Side-chain requirements for a nanobody against a release factor methyltransferase

A protein surface that mixes hydrophobic and charged side chains poses a double problem: a binder must cover the nonpolar groups without leaving the neighbouring charges deprived of both water and a partner. The largely helical site considered here, on the peptide chain release factor N(5)-glutamine methyltransferase of Actinomycetes, is such a surface.

Target sequence: MRSTTQFPWEPVTDRLRAAGCVFAAEEAALLAEVWEIRGPAQTEALIRRRIAGEPLEQVLGWAAFLGLRVRLGSGVFVPRRRTEYLALRAIARSFETPGAQILDLCTGSGAIALAVREHVPDARLIATDSDALALEWARQNLGTDVPLYLGDLYSALPPSLLGTFDVIVANAPYVPTDSIAGMPAEARDFEPTTALDGGSDGLVIHRRILADAARWLRPGGSLLIEISAAQLGTLREAFAAAGLRPHASHDPAREATVLEGTLPGEGSAR

Starting nanobody (VHH) sequence: QVQLVESGGGLVQAGGSLRLSCAASGSISDAYLMGWYRQAPGKQRELVAAIILEELILYADSVKGRFTLSRDNAKNTVYLQMNSLKPEDTAVYYCNVLKDNKYWGQGTQVTVSS

Backbone model:
Amino acid sequence: MRSTTQFPWEPVTDRLRAAGCVFAAEEAALLAEVWEIRGPAQTEALIRRRIAGEPLEQVLGWAAFLGLRVRLGSGVFVPRRRTEYLALRAIARSFETPGAQILDLCTGSGAIALAVREHVPDARLIATDSDALALEWARQNLGTDVPLYLGDLYSALPPSLLGTFDVIVANAPYVPTDSIAGMPAEARDFEPTTALDGGSDGLVIHRRILADAARWLRPGGSLLIEISAAQLGTLREAFAAAGLRPHASHDPAREATVLEGTLPGEGSAR
Amino acid sequence: QVQLVESGGGLVQAGGSLRLSCAASGSISDAYLMGWYRQAPGKQRELVAAIILEELILYADSVKGRFTLSRDNAKNTVYLQMNSLKPEDTAVYYCNVLKDNKYWGQGTQVTVSS
């Protein structure tokens, strides 16, 4: 009999399930890996944090995102699986222009920017967020080669960057204020409200992003925003009114909706 | 869990053609991205061609019109047809599949002599 190296699968899975973890067996498997490396005492401490309701990713210190491990910690927004679709659309747009200049607006821990760098290594990435704690993790994920700016949307950026972006990608907060109370406790209780709250209709931040996007985009450049499917009609009209040609796309597997708006090129009729 | 094996590389004169194959040991039907990257000595690895979510086919500008990406789902294989090869196409070519994890092949050398 192996002495103390056996992970107690059934007891841990049962504790996680009793605490409300929907994917208790999958979570137990990740904790079993920690057990093998760090032993029972350290793993028990992580289990207790998870049972208290902290997101698994904050407990483990990383989130899976497009096959990458995005490092993060307590109190930081956890990248969503649905946002992988936004990142894939950004990769495709960034690849269309050699040396594309890319803005990751509302970068959080840097998940989208990290994914773009991995697949488009000649892209010139710039990222910004108003959450200083999240940007500390973004620095660790992105290293020193990606400029990080702390501030409110575009106001964080040097004016010398006006008109230079081939791609602006944003996973801005879009949960309607009155809907936050109905969110999972993990998000409501352990992530900053400013990363969730999109105002009364969920689109306050999106409208602010859209209001100035054309000034920051190069002609032919594109703004890409994640939205809920219910918000598509309203925001599509706003994109068109802002002079951006809208294109919506949807990934049913991730239940993800992306609205893209392209600024006309200099030679464009109209 | 998925192993990728590239084949079809070699030495070819400028203007020639090669067809690279990437055989997967398991299903790739649920992959987000399948494609080819290349790395020349002293340079960064760059994307050559990829299929993203089975709806977007991307080619690097330097290979558009000369290279064609395709797949055979029955054989779990991704192909790169390379025509009108140039010395600047010389590199190690890597197959890449992104699904539940990121998978890379070991690479196959392509050398284009002038």

Residues are numbered sequentially along each chain, not by an antibody convention. All structures and all effects on binding are predictions, not measurements. Each trial alters the working design, the best binder so far, and is compared with it. Initially this is the starting nanobody, which cannot be placed reliably on the target.

(1) Y32F, in CDR1, ranks lower than the starting design. The change keeps the aromatic ring but removes its hydroxyl, and with it a means of hydrogen bonding. Neither version has a dependable pose, so the loss cannot be assigned to a contact.

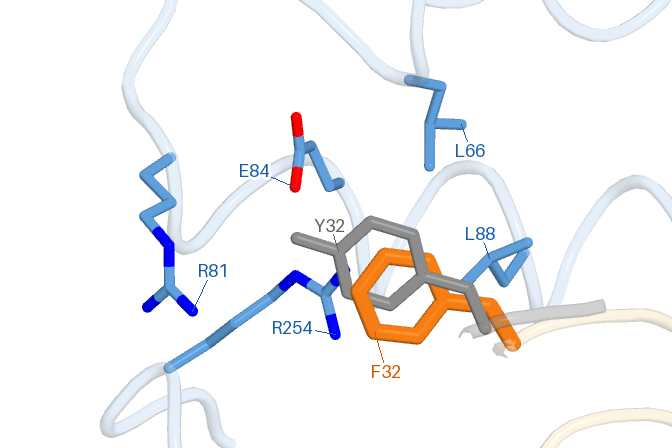
Y32F is shown with the old side chain in gray, the new one in orange, and target residues L66, R81, E84, L88 and R254 in blue. These views use one predicted model apiece and draw its polar contacts as dashes; a bond that most other predictions lack is treated as absent in the text.

(2) E55F, in CDR2, is predicted to destabilize the complex. A carboxylate gives way to a large nonpolar ring, but the binder's position remains too uncertain to identify a partner for either.

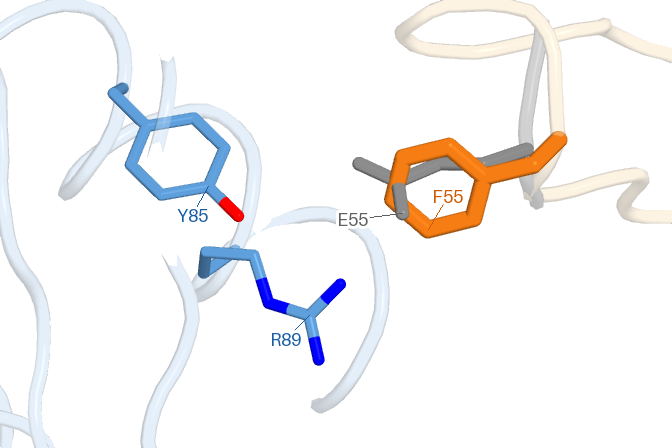
E55F is shown with target residues Y85 and R89.

(3) The CDR2 change L56I is predicted to be tolerated, without benefit. Moving the branch point preserves size and hydrophobicity, and the binding mode stays unresolved. Leucine is retained.

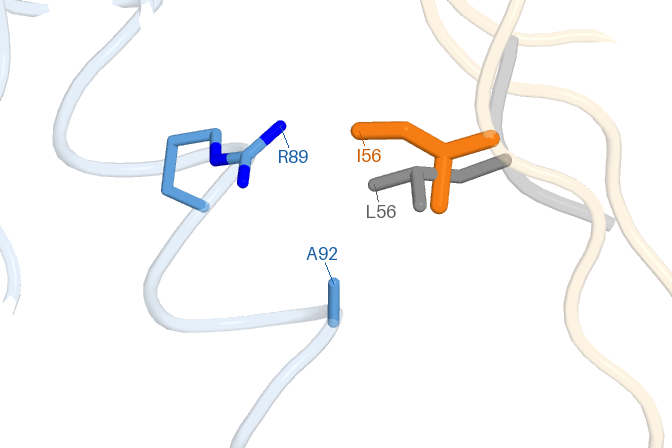
L56I appears alongside R89 and A92 of the target.

(4) L98G, in CDR3, is inferior by the score. Glycine removes a hydrophobic side chain and makes the backbone more flexible. Either effect could be costly, and without a reliable pose they cannot be separated.

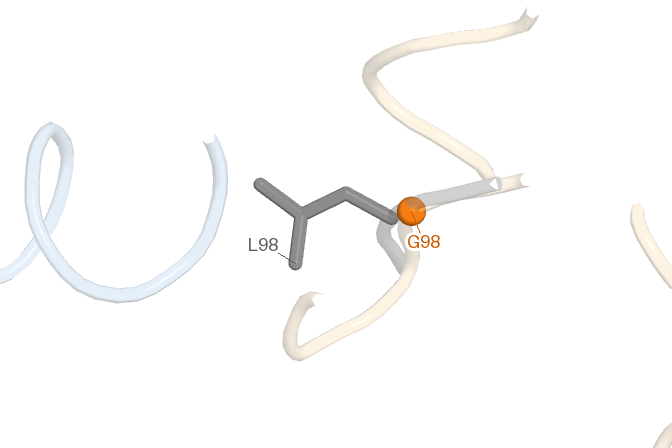
L98G is shown with the old binder superimposed on the new pose and no target residue near enough to draw.

(5) E55V, again in CDR2, ranks lower, leaving the starting sequence as the working design. No trustworthy contacts are available. Since a small and a large hydrophobic residue both fare worse than glutamate, its charge or polarity may matter here.

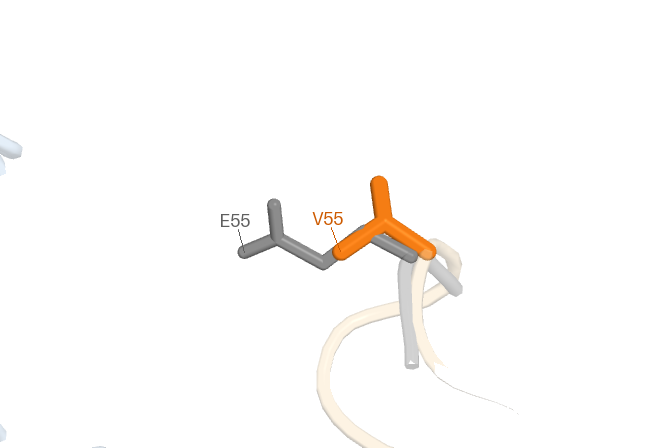
E55V is shown with the old binder overlaid on the new pose, without any target residue in drawing range.

(6) K102N, in CDR3, is predicted to stabilize the complex and enters the working design. The binder now adopts a well-defined pose, in which N102 rests against the target's loop residue G67 and hydrogen bonds to its helical residue E118. A short amide plausibly fits this junction better than a long, flexible lysine, even though lysine would complement the glutamate's charge.

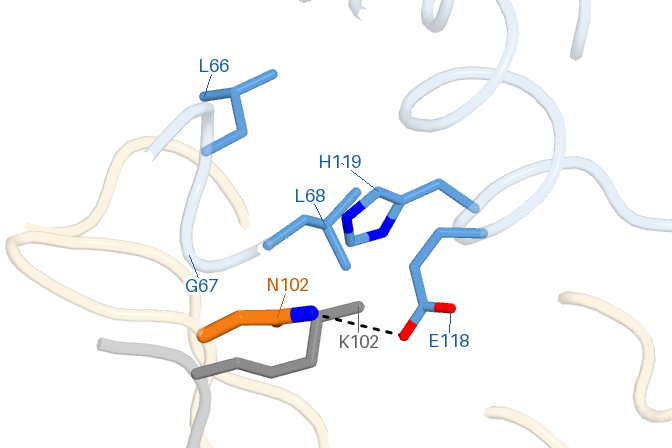
K102N is shown among target residues L66, G67, L68, E118 and H119.

(7) S29A, in CDR1, leaves the ranking essentially unchanged and is not adopted. Neither serine nor alanine makes a persistent contact with the target, which probably explains why the hydroxyl is dispensable.

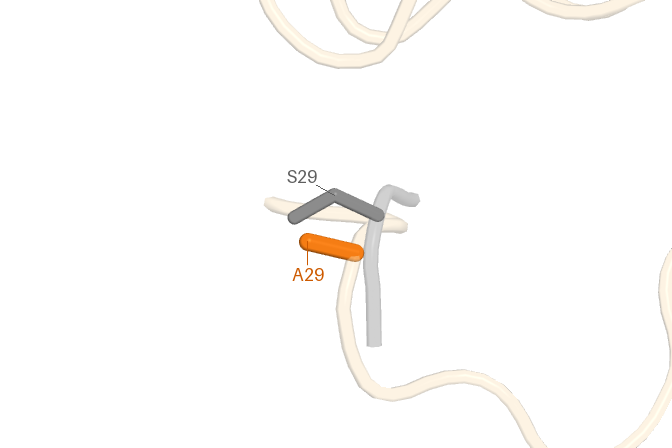
S29A is shown with no target residue close enough to include.

(8) I52L, in CDR2, is predicted to be tolerated but offers no advantage. Isoleucine contacts target A92, whereas leucine also reaches I91 and F95. Elsewhere, binder Y32 gains packing and a hydrogen bond with target D251, while binder L53 loses contact with target Y85. The added contacts bring no evident net gain, and isoleucine stays.

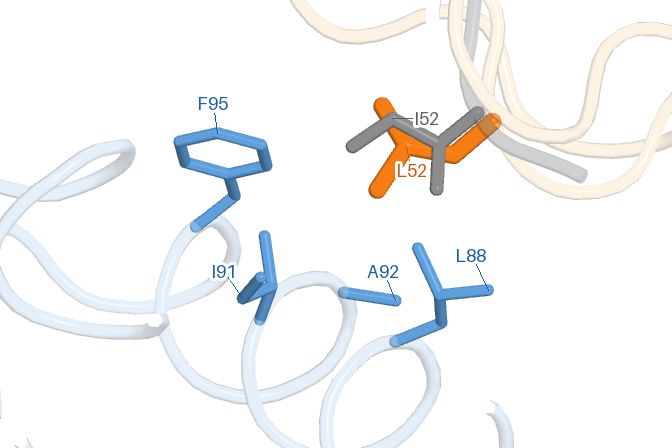
I52L is drawn with target residues L88, I91, A92 and F95.

(9) The CDR3 change N101S is about equivalent by the score. Both small polar residues only graze target G67, so there seems little to gain or lose. The working design keeps asparagine.

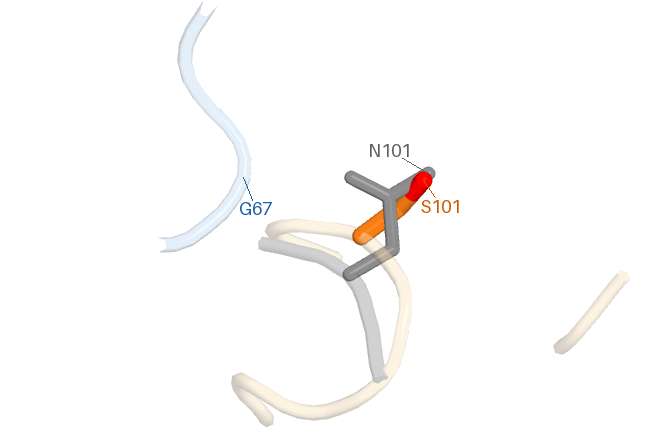
N101S appears beside target residue G67.

(10) L33I, in CDR1, ranks about level with the working design and is not carried forward. Isoleucine preserves the contact with target H119 and adds one with L88, but binder N102 no longer lies against target G67. The gain and the loss may offset each other.

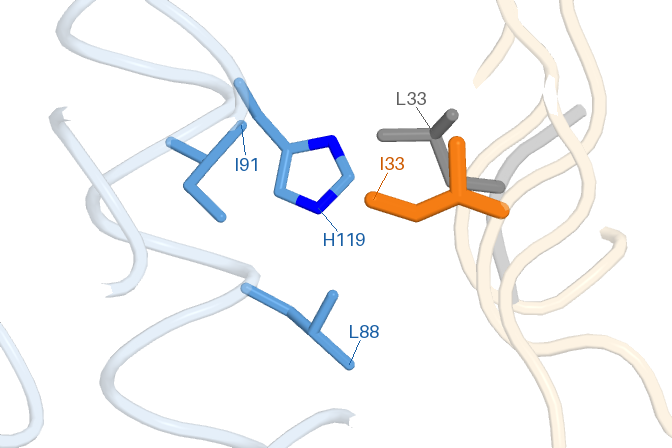
L33I is shown with L88, I91 and H119 of the target.

(11) I52W, in CDR2, is predicted to be damaging and is discarded. Where isoleucine sits against target A92, tryptophan leaves the binder without a reliable placement. Because leucine is accepted here, the likely difficulty is the bulk of the indole in a space suited to a medium aliphatic group.

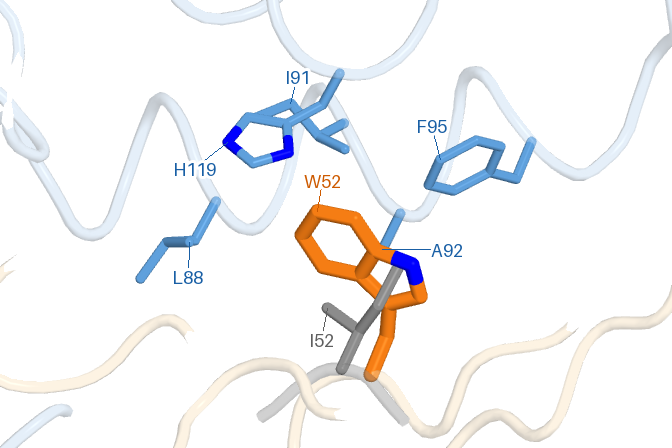
I52W is shown with target residues L88, I91, A92, F95 and H119.

(12) L58K, in CDR2, ranks far higher and joins K102N in the working design. Lysine maintains the packing against target F95 and adds a hydrogen bond to that residue's backbone. Binder residues Y37, A50 and I52 gain contacts with target P121, F95 and I91, respectively, although Y37 loses a hydrogen bond to target H119. Lysine appears to serve twice, covering the ring with its methylene groups while its amino group reaches a polar partner that leucine cannot use. The additional packing elsewhere may also contribute.

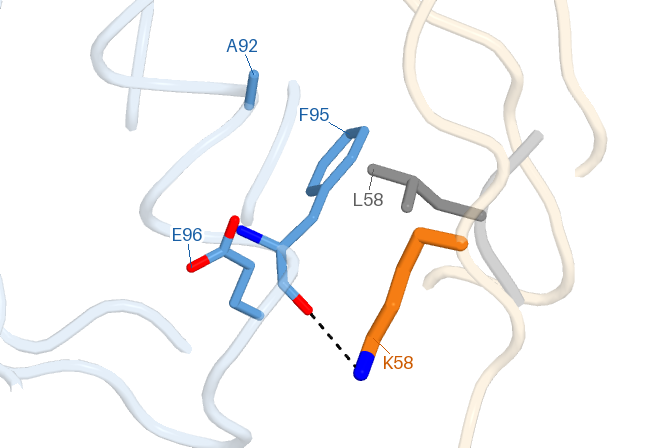
L58K is drawn alongside target residues A92, F95 and E96.

(13) Y32D, in CDR1, is superior by the score and is carried forward. Tyrosine lies against target L88 and R254 and hydrogen bonds to the arginine. Aspartate retains the L88 contact and forms a salt bridge with R254, which seems to outweigh the lost packing. The lower rank of Y32F is also consistent with a preference for a polar group here, although that trial involves an earlier design of uncertain pose.

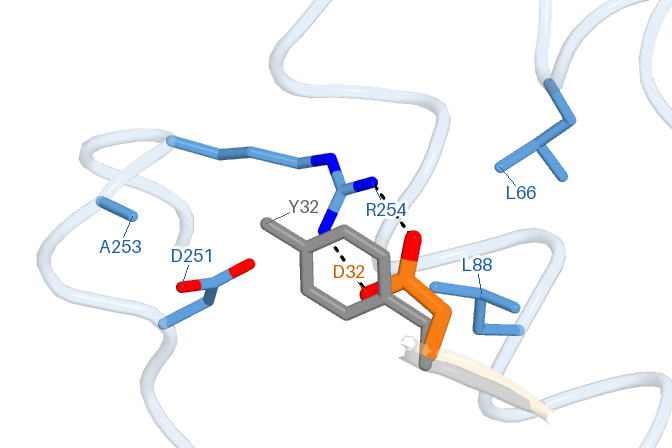
Y32D is shown among target residues L66, L88, D251, A253 and R254.

(14) L53N, in CDR2, is predicted to destabilize the complex, so leucine remains. Leucine spans target Y85, L88 and R89, whereas asparagine touches only Y85. Binder L33 and I52 also lose contact with target F95 and I91, respectively, and binder R45 loses its hydrogen bond to the backbone of target E118. In exchange, binder Y37 hydrogen bonds to target H119, and binder D61 meets target E96 through packing and a hydrogen bond between backbones. These additions apparently cannot replace hydrophobic coverage of the helix.

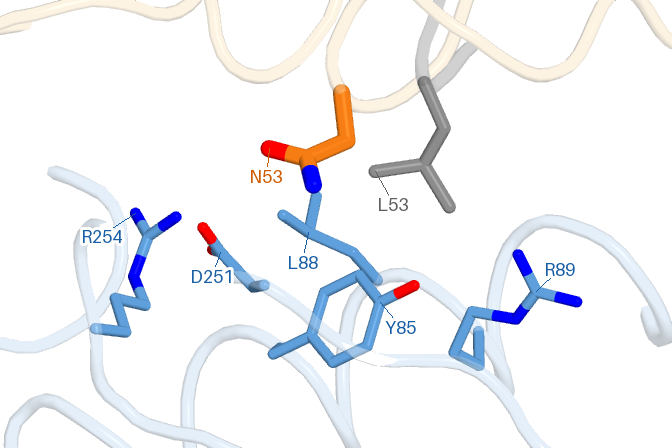
L53N appears with target residues Y85, L88, R89, D251 and R254.

(15) A50W, in CDR2, ranks far lower and is rejected. Both residues contact target F95, but with tryptophan, binder L33 loses its own contact with that ring. Binder Y37 also loses its packing against target H119, and binder Q44 its hydrogen bond to the backbone of target P121. The large side chain probably acts as a wedge, displacing other parts of the interface.

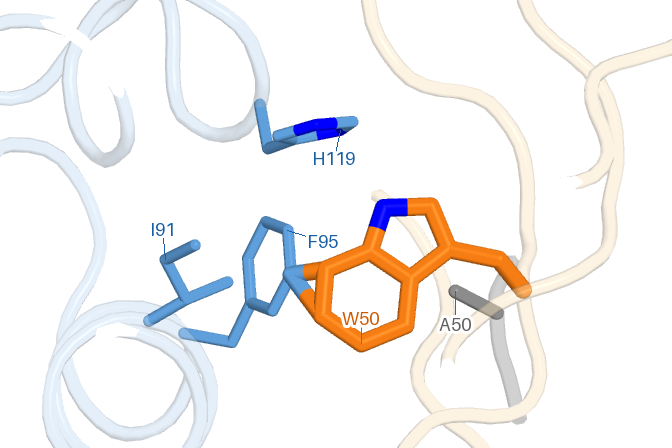
A50W is shown with I91, F95 and H119 of the target.

The best design overall is Y32D/L58K/K102N, which ranks far higher than the starting nanobody and has a confidently predicted interface.

Final sequence: QVQLVESGGGLVQAGGSLRLSCAASGSISDADLMGWYRQAPGKQRELVAAIILEELIKYADSVKGRFTLSRDNAKNTVYLQMNSLKPEDTAVYYCNVLKDNNYWGQGTQVTVSS

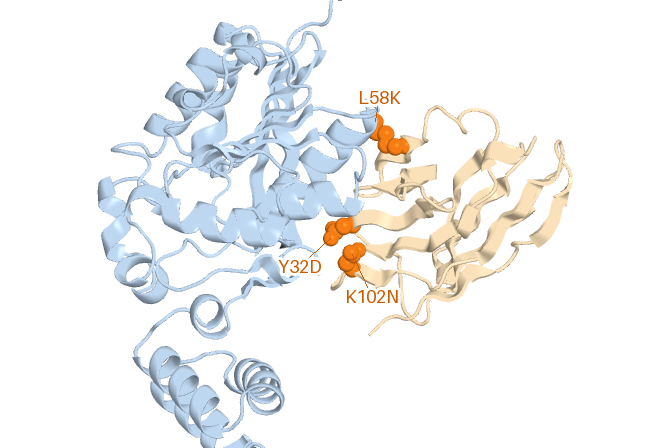
The whole final complex is shown with the target in pale blue, the binder in pale orange, and the side chains of Y32D/L58K/K102N as orange spheres.

For this target, the predictions favor a centre of small and medium aliphatic side chains. Binder L33, L47, A50 and I52 gather around target F95, while binder I52 and L53 together cover target Y85, L88, R89, I91 and A92. Binder L98 extends this packing to target L66 and H119.

Around that centre, they favor polar groups with specific partners. Aspartate at binder position 32 pairs with target R254, and asparagine at 102 hydrogen bonds to target E118. Lysine at 58, the largest single predicted gain, lies against target F95 and in the final model forms a salt bridge with target E96. Binder Y37, Q44, R45, N96 and W104 supply further hydrogen bonds to the target's E118, H119 and P121, although no trial tests them individually.

The predictions argue against tryptophan at binder positions 50 and 52, against replacing the leucines at 53 and 98 with asparagine and glycine, respectively, and against phenylalanine at 32 or hydrophobic residues at 55. For Y32F and positions 55 and 98, the evidence comes only from designs of uncertain pose. Exchanges between leucine and isoleucine at 33, 52 and 56 are tolerated, but every predicted advance comes from a polar side chain that finds a partner at the edge of the hydrophobic patch.